The binder covers a surface of the bacterial capsule biosynthesis protein CapG that is built mostly from loops. Nonpolar side chains lie across it, mixed with glycines and polar residues. The binder is a 70-residue miniprotein with three helices.

Target sequence: MSYNEFTIENYLRKKGCLIGKGNRIYTKNFGSEPYLVKIGNHCTIAAGVLFITHDGGTWVFRNEIPNLNVFGKIEIKNNCFIGITSIILPNISIGPNSVVGAGSVVTKDVPPNTVVAGVPARVICSIEEYKEKCINKWEALSLRGLRDSWEEQLKEYFWGCEGDR

Starting binder: GPSLRRMKRLYKRLLIAVRNSFVAKMREIVEEMDEVSKKLTPEEKAEFFAYNIEEVAEFQEEMEEAEEEQ

Backbone model:
Amino acid sequence: MSYNEFTIENYLRKKGCLIGKGNRIYTKNFGSEPYLVKIGNHCTIAAGVLFITHDGGTWVFRNEIPNLNVFGKIEIKNNCFIGITSIILPNISIGPNSVVGAGSVVTKDVPPNTVVAGVPARVICSIEEYKEKCINKWEALSLRGLRDSWEEQLKEYFWGCEGDR
Amino acid sequence: GPSLRRMKRLYKRLLIAVRNSFVAKMREIVEEMDEVSKKLTPEEKAEFFAYNIEEVAEFQEEMEEAEEEQ
Repeated sequence: MSYNEFTIENYLRKKGCLIGKGNRIYTKNFGSEPYLVKIGNHCTIAAGVLFITHDGGTWVFRNEIPNLNVFGKIEIKNNCFIGITSIILPNISIGPNSVVGAGSVVTKDVPPNTVVAGVPARVICSIEEYKEKCINKWEALSLRGLRDSWEEQLKEYFWGCEGDR
Repeated sequence: GPSLRRMKRLYKRLLIAVRNSFVAKMREIVEEMDEVSKKLTPEEKAEFFAYNIEEVAEFQEEMEEAEEEQ
């Protein structure tokens, strides 16, 4: 089944996910219990993000304790960015105003206003420190005009005339 | 290098644990990956990241195919 960004939120809401407004969600794979994942407003859930909402290891007790299951919820609070291929373990709350770097495995809550990354995810810096770094890099580009006019400027900034080397 | 090969192997095992939702195993593998990652050069970290993206993309495609067949 193919999907597009327009239909993903509808699919997830029909699966029972609590999803706020203004989000960009690039994966439909919210695990076996998608209704245990809650997403606030103005979040990005990048491609390849995986949510884990139960502990399948309870299988080893099936003969002794039929139907034994362990579940966990996941909450992504407002204004969070979850980078590509990140894995979120059960019983995790992220944010608000926080960033999870690409390829991270989040094993503990991510506090508000924090940038985390890595395996396991660890605090990299505050969101304010991250913001300052981003603004400095943005200003160094000195881009002019609207987005559709940026290609040649970006090529010049990063490559210049290096091709004649 | 040998640390990068170990990281790749650990990541494959991690995705298997994810498929089975074996949380205790995931935590164990992640702890080992943390220690091995300290031995990677910046170039090896970049290569591992590219490998990670490819493996997750394949993993998600396999999950989607299995869901459609059911």

All structures here are predicted, and the effect of each change comes from comparing modelled interfaces, with nothing measured. Each design is made from the running best, initially the starting binder, and compared with it. Swaps are always in the binder, and target residues are identified as such.

## Design 1: V18R

What happens when V18R puts a charged side chain on helix 1?

Prediction: The swap is predicted to diminish binding. Val18 rests against target Ile52 and Ile87. Arg18 keeps Ile52 and hydrogen-bonds to the backbone of target Phe51, but loses Ile87, while binder Ile53 slips from target Thr85. The new bond probably cannot repay the cost of placing a charge among nonpolar residues.

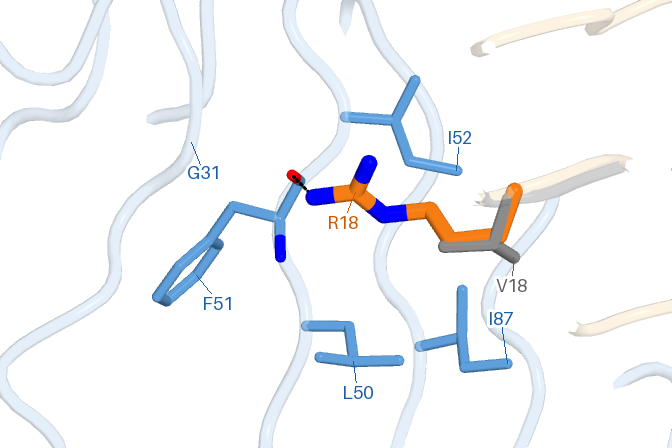
V18R beside target Phe51, Ile52 and Ile87, with the old side chain gray, the new one orange and target residues blue. The close-ups each come from a single predicted structure, whose polar contacts are dashed; the description keeps to bonds found in a majority of the models.

## Design 2: L15V, S21P, F49Q

How do L15V in helix 1, S21P in the following loop and F49Q in helix 3 fare together?

Prediction: Binding is expected to diminish. Pro21 gains contact with target Ile52 and a backbone bond to target Gly57, but lacks serine's hydrogen bond to target His54. Gln49 gives up phenylalanine's hold on target Ile84 and Ala102, and position 15 remains marginal. Losing the aromatic ring is a plausible cause, though no swap is isolated.

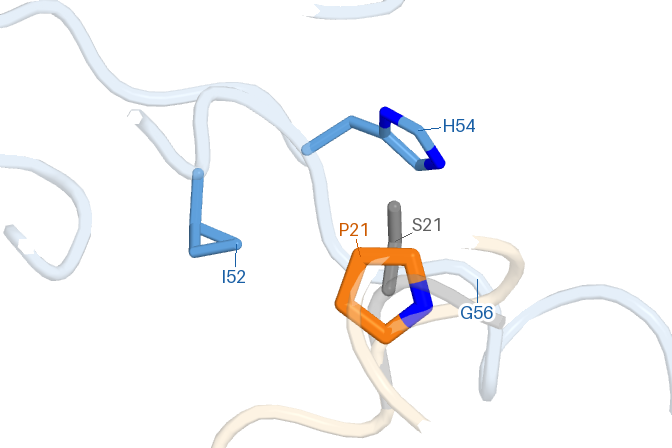
S21P with target Ile52, His54 and Gly56.

## Design 3: D34G

What does removing a helix 2 side chain with D34G do?

Prediction: It boosts predicted binding, and this design becomes the running best. Asp34 lies against target Pro120 and forms a salt bridge with target Arg122. Gly34 gives these up for a backbone hydrogen bond with target Val119. Glycine usually costs helix stability, but here it may let the main chains approach more closely.

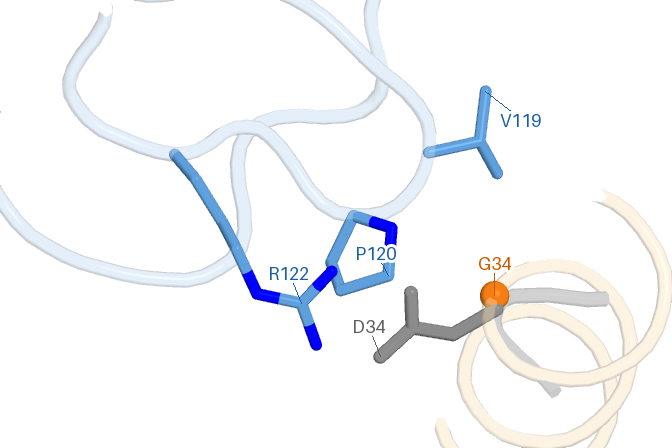
D34G with target Val119, Pro120 and Arg122.

## Design 4: R27I

Does R27I, in helix 2, make a difference?

Prediction: Modelled binding is essentially unchanged, and the swap is not kept. Like arginine, Ile27 leans on target Leu89, but it cannot hydrogen-bond to the backbone of target Thr107. That bond seems dispensable while the nonpolar contact remains.

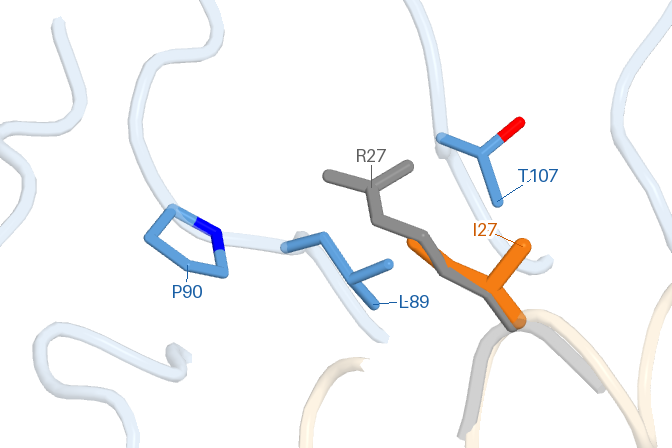
R27I with target Leu89, Pro90 and Thr107.

## Design 5: L15K, V30A, S37Y

What follows from L15K in helix 1, with V30A and S37Y in helix 2?

Prediction: The trio is predicted to diminish binding sharply. Val30 nestles among target Val105, Val119 and Pro120, whereas Ala30 reaches only Pro120. Lys15 and Tyr37 lose the faint contacts of their predecessors, and binder Leu14 and Val23 also lose interactions. An underfilled hollow at position 30 is a likely contributor.

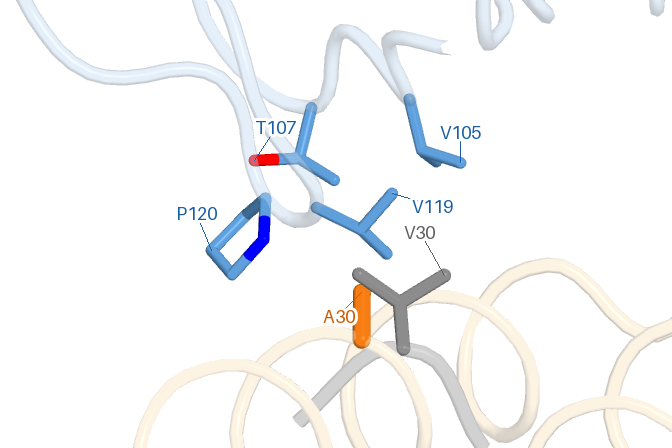
V30A with target Val105, Thr107, Val119 and Pro120.

## Design 6: R27A, F49M

How does the binder respond to R27A in helix 2 and F49M in helix 3?

Prediction: Computed binding diminishes. Ala27 is too short to reach target Leu89 or Thr107. Met49 keeps target Ala102 and adds Gly103, but lets go of Ile84. Each swap removes a nonpolar contact, so either could be responsible.

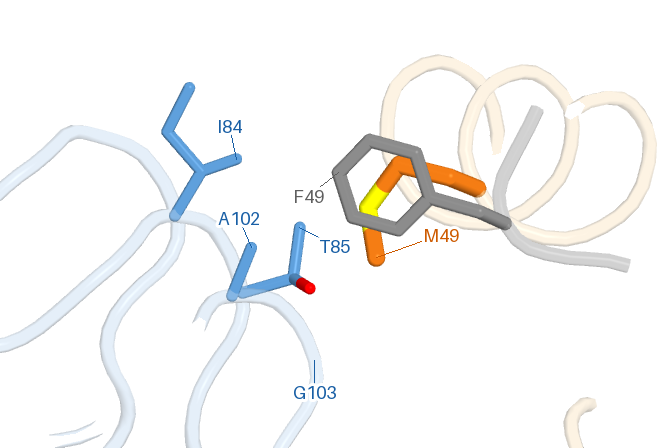
F49M with target Ile84, Thr85, Ala102 and Gly103.

## Design 7: E55A, Q60E

What comes of shifting a negative charge along helix 3 with E55A and Q60E?

Prediction: The pair is predicted to boost binding, and both swaps join Gly34 in the running best. Gln60 sits against target Gly48, while Glu60 instead hydrogen-bonds to target Asn29, whose amide suits a carboxylate. Binder Ser21 loses its bond to target His54. Position 55 has no lasting target contact either way, but alanine may steady the helix, so the credit cannot be divided.

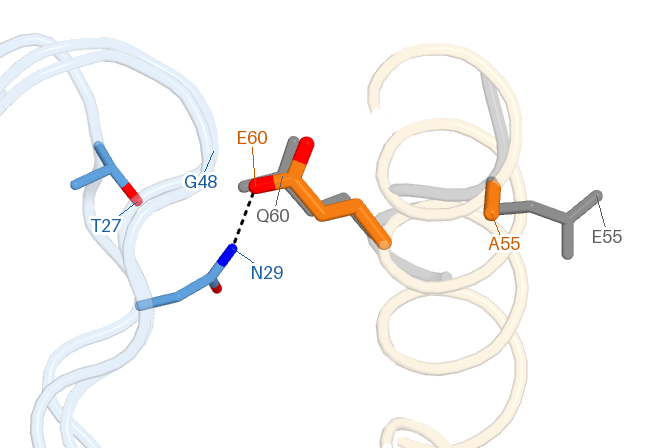
Q60E and E55A with target Thr27, Asn29 and Gly48.

## Design 8: L15A, V18I, I53V

What is the effect of L15A and V18I in helix 1, plus I53V in helix 3?

Prediction: Expected binding is greatly diminished. Although larger than valine, Ile18 only grazes target Ile52 and Ile87. Ala15 falls out of reach, and Val53 skims target Thr85 as isoleucine does. Binder Leu14 leaves target Ile87, and Glu60 trades target Asn29 for the Gly48 backbone. Together these shifts suggest that helix 1 sits less snugly.

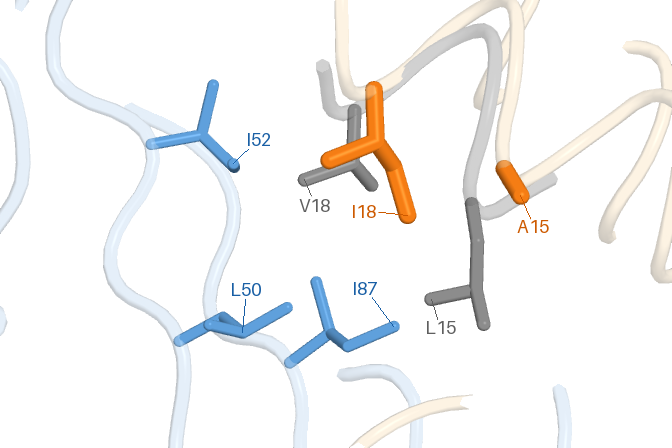
V18I and L15A with target Leu50, Ile52 and Ile87.

## Design 9: V56T, F59R

How does helix 3 take the more polar residues of V56T and F59R?

Prediction: They diminish modelled binding. Thr56 keeps valine's contacts with target Gly48 and Thr85. Arg59 still meets target Leu50 and adds a hydrogen bond to the Gly48 backbone. Despite small gains elsewhere, binder Leu14, Val18 and Glu60 lose target Ile87, Ile52 and Asn29, respectively. Polar groups may be costly to bury here.

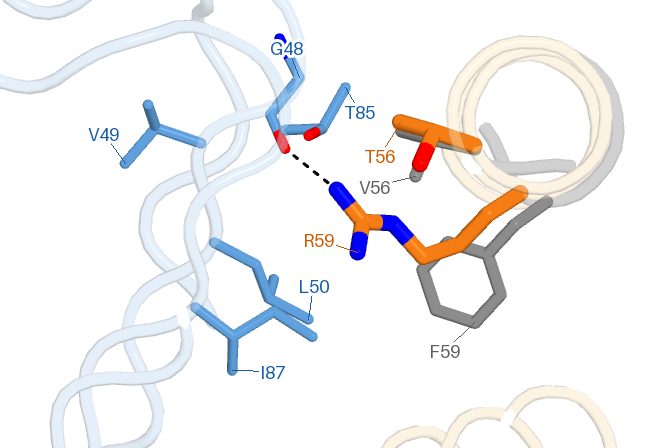
V56T and F59R with target Gly48, Leu50 and Thr85.

## Design 10: V23K, V30I, E35A

What do V23K, V30I and E35A do to helix 2?

Prediction: A steep loss is predicted, with binding far below the running best. Lys23 preserves valine's contacts with target Asp55 and Pro90, and position 35 stays off the interface. Ile30 gains target Leu89 and Thr107 but loses Val119. Binder Met26 leaves target Leu89, and Arg27 loses its backbone partner, hinting that the larger residue crowds its neighbours.

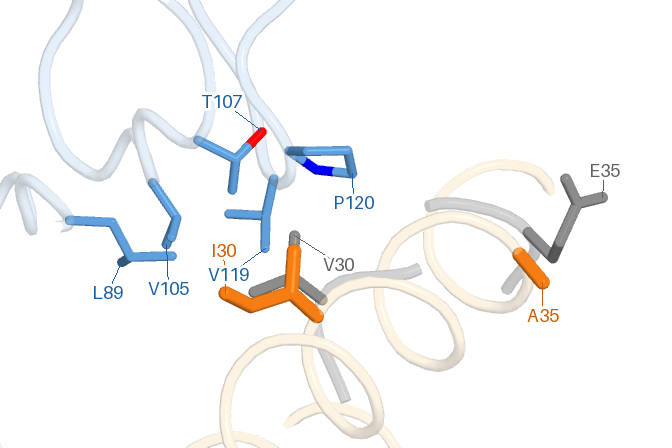
V30I and E35A with target Leu89, Val105, Thr107, Val119 and Pro120.

## Design 11: F22R, R27K

How do F22R in the loop and R27K in helix 2 compare with the running best?

Prediction: Predicted binding holds roughly level, and neither swap is carried forward. Phe22 covers target Gly57, while Arg22 only brushes it and target Asp55. Lys27 keeps target Leu89 without bonding to Thr107. Both positions appear to tolerate some variety.

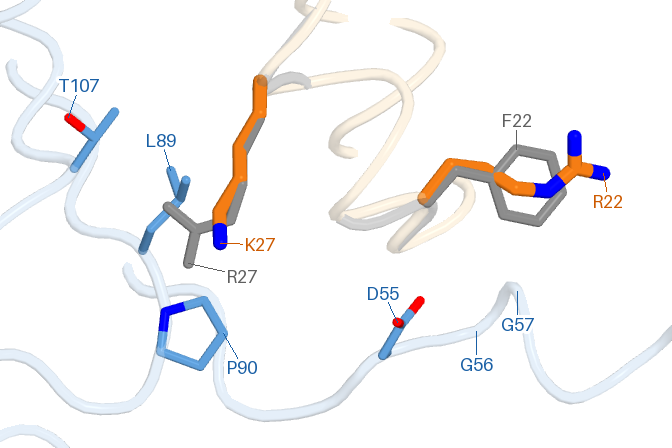
R27K and F22R with target Asp55, Gly57, Leu89 and Thr107.

## Design 12: R27Y, G34D, F59Y

What if R27Y and F59Y introduce tyrosines while G34D restores the original aspartate?

Prediction: There is no clear change in computed binding, so the running best stands. Tyr27 replaces arginine's hydrogen bond with a ring lying across target Leu89 and Thr107. Tyr59 meets target Leu50 as phenylalanine does. Asp34 regains target Pro120 and Arg122 but forfeits the Val119 backbone bond. Since glycine does better in design 3, the reversal may mask a benefit from the tyrosines.

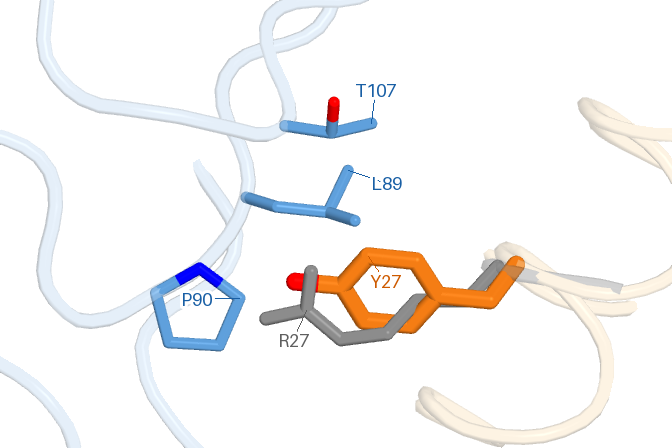
R27Y with target Leu89, Pro90 and Thr107.

## Design 13: V30L

What does V30L do by itself in helix 2?

Prediction: This single swap is predicted to diminish binding severely. Leu30 keeps target Val105 and reaches Leu89, but abandons Val119 and Pro120. The bond between binder Gly34 and target Val119 disappears, as does binder Leu14's contact with target Ile87. Taken with the alanine and isoleucine designs, this suggests a site closely fitted to valine.

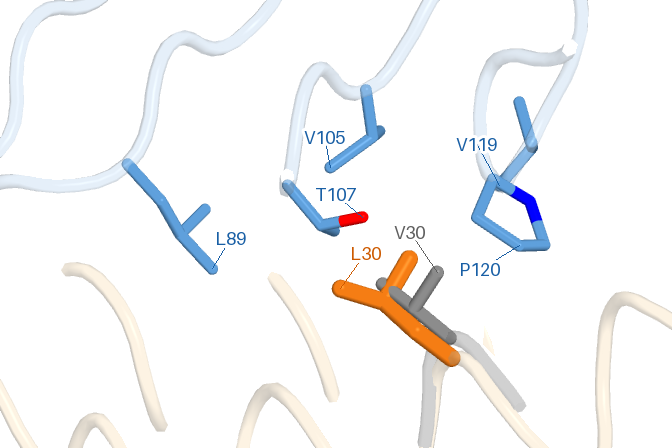
V30L with target Leu89, Val105, Val119 and Pro120.

## Design 14: I53F

How does an aromatic ring fare in helix 3 with I53F?

Prediction: Binding is expected to diminish. Ile53 makes only glancing contact with target Thr85, whereas Phe53 presses against both Ile84 and Thr85. These contacts do not explain the loss, and they show that touching more of the target is no guarantee of improvement.

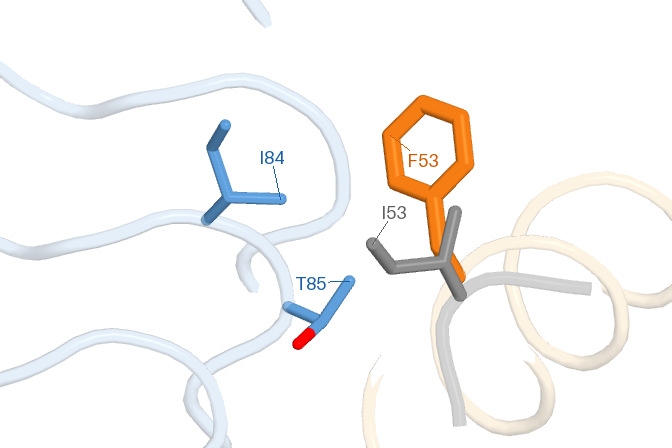
I53F with target Ile84 and Thr85.

## Design 15: M26D

What is the result of M26D near the start of helix 2?

Prediction: It greatly diminishes predicted binding. Met26 spans target Ile52 and Leu89, which the short Asp26 scarcely reaches, and binder Val18 loses target Ile87. A carboxylate in this oily patch probably gives up water without finding a polar partner.

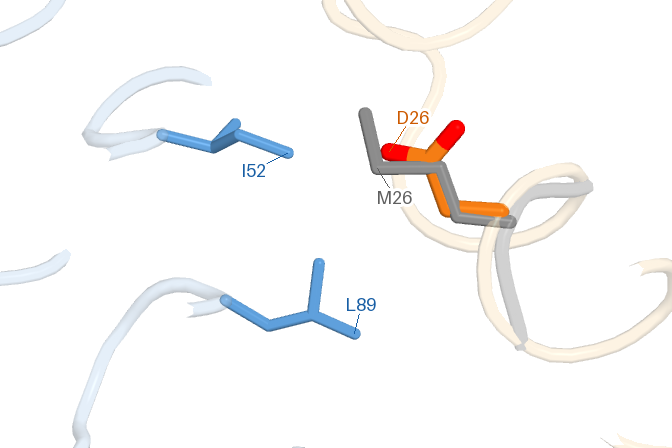
M26D with target Ile52 and Leu89.

## Design 16: I53M, F59V

How do I53M and F59V play out on helix 3?

Prediction: Modelled binding is much diminished. Met53 settles against target Ile84 and Thr85, and binder Met63 gains target Asn29, but Val59 cannot reach target Leu50. Uncovering that leucine may be costly. Methionine could share the blame, since phenylalanine makes the same contacts at position 53 and also fares worse.

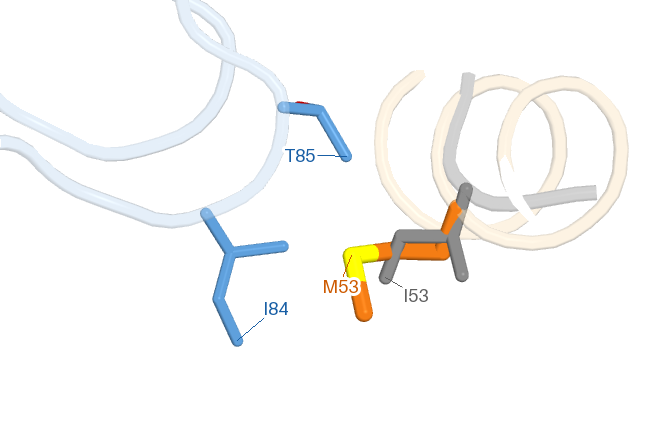
I53M with target Ile84 and Thr85.

## Design 17: R27Y, N52Q, F59Y

What happens when R27Y and F59Y are combined with N52Q in helix 3?

Prediction: The combination is predicted to boost binding and becomes the running best. Asn52 hovers at the edge of target Thr85 and Gly103, while the longer Gln52 hydrogen-bonds to the Gly103 backbone. Tyr27 covers target Leu89 and Thr107, and Tyr59 retains target Leu50. This differs from design 12 in having both Gln52 and Gly34, so the new bond cannot take sole credit.

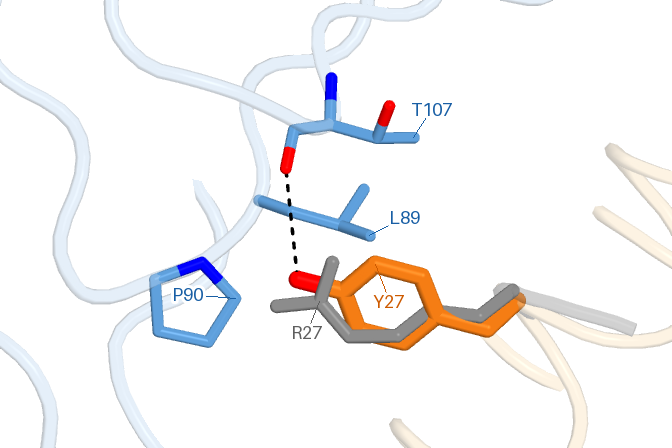
R27Y with target Leu89, Pro90 and Thr107.

## Design 18: Y11E, M33N

What is the effect of Y11E in helix 1 with M33N in helix 2?

Prediction: Computed binding is drastically diminished, and the binder can no longer be placed reliably on the target. In the running best, Met33 lies against target Val119, and Tyr11 lightly touches target Thr85 and Ile87. The new contacts are unknown. Smaller polar residues might disturb the interface, the binder's own fold or both.

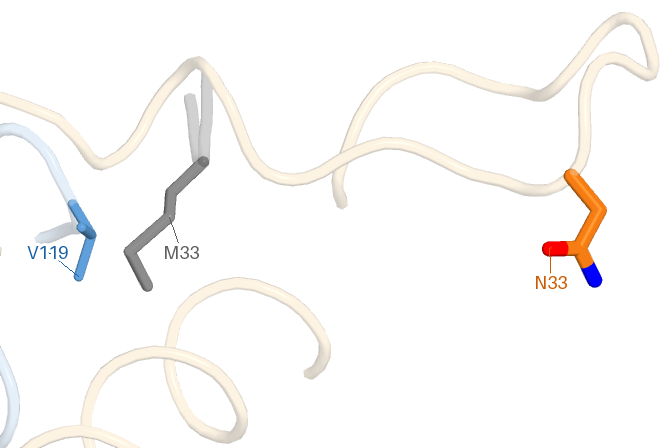
M33N, laid onto the running best's pose, beside target Val119.

## Design 19: S37F

Does S37F, late in helix 2, alter the picture?

Prediction: Expected binding stays about the same, and the swap is not kept. Ser37 grazes target Val119, while Phe37 rests on target Gly118, and binder Gln52 draws closer to target Gly103. However, binder Val30, Phe49 and Glu67 lose target Val119, Ile84 and Lys28, respectively. The gains and losses seem to cancel.

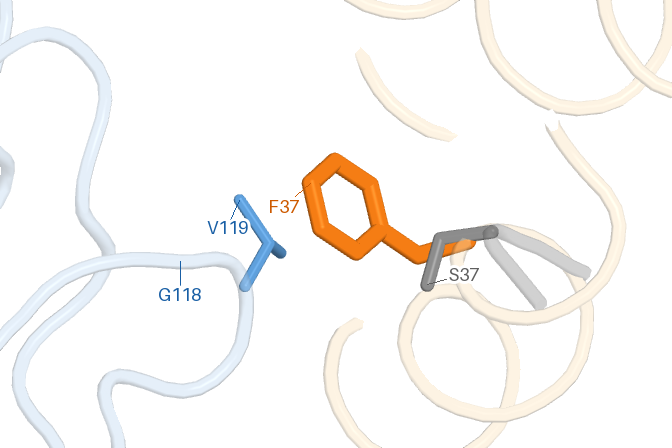
S37F with target Gly118 and Val119.

## The overall best

Design 17 is the overall best, carrying R27Y, D34G, N52Q, E55A, F59Y and Q60E. It is predicted to bind far better than the starting binder, and its interface is modelled with confidence.

Final binder: GPSLRRMKRLYKRLLIAVRNSFVAKMYEIVEEMGEVSKKLTPEEKAEFFAYQIEAVAEYEEEMEEAEEEQ

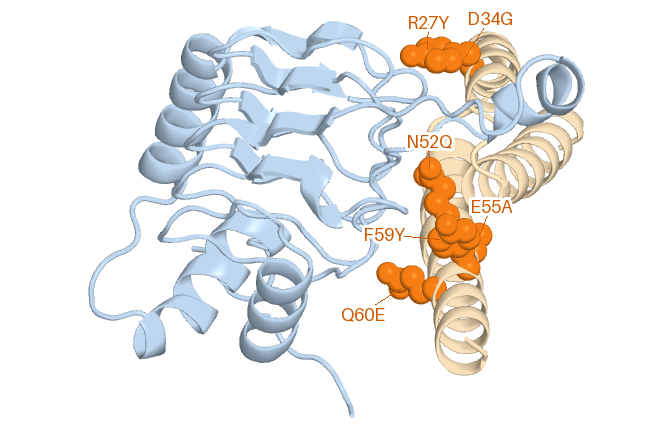
The final complex, with the target pale blue, the binder pale orange and side chains that differ from the start as orange spheres.

## What CapG wants from a binder

The predictions favor a closely fitted nonpolar centre. The clearest cases are binder Val30 among target Val105, Val119 and Pro120, Met26 across target Ile52 and Leu89, and Val18 against target Ile52. Evidence from combined swaps also supports Met33 on target Val119, Phe49 on target Ile84 and Ala102, and an aromatic ring at position 59 over target Leu50. Binder Leu14, Val23 and Val56 complete this surface.

Around it, the models favor glycine at position 34 and a side chain at 27 large enough to reach target Leu89. Binder Ser21 and Val23 hydrogen-bond to target Gly56 and Asp55. Binder Gln52, Glu60 and Glu67 supply polar links to target Gly103, Asn29 and Lys28, although their separate contributions are untested.

The predictions argue against charges at positions 18 and 26, resizing Val30, enlarging Ile53 and stripping the ring from position 49 or 59. On this target, an added contact appears worthwhile only when the nonpolar centre stays in place.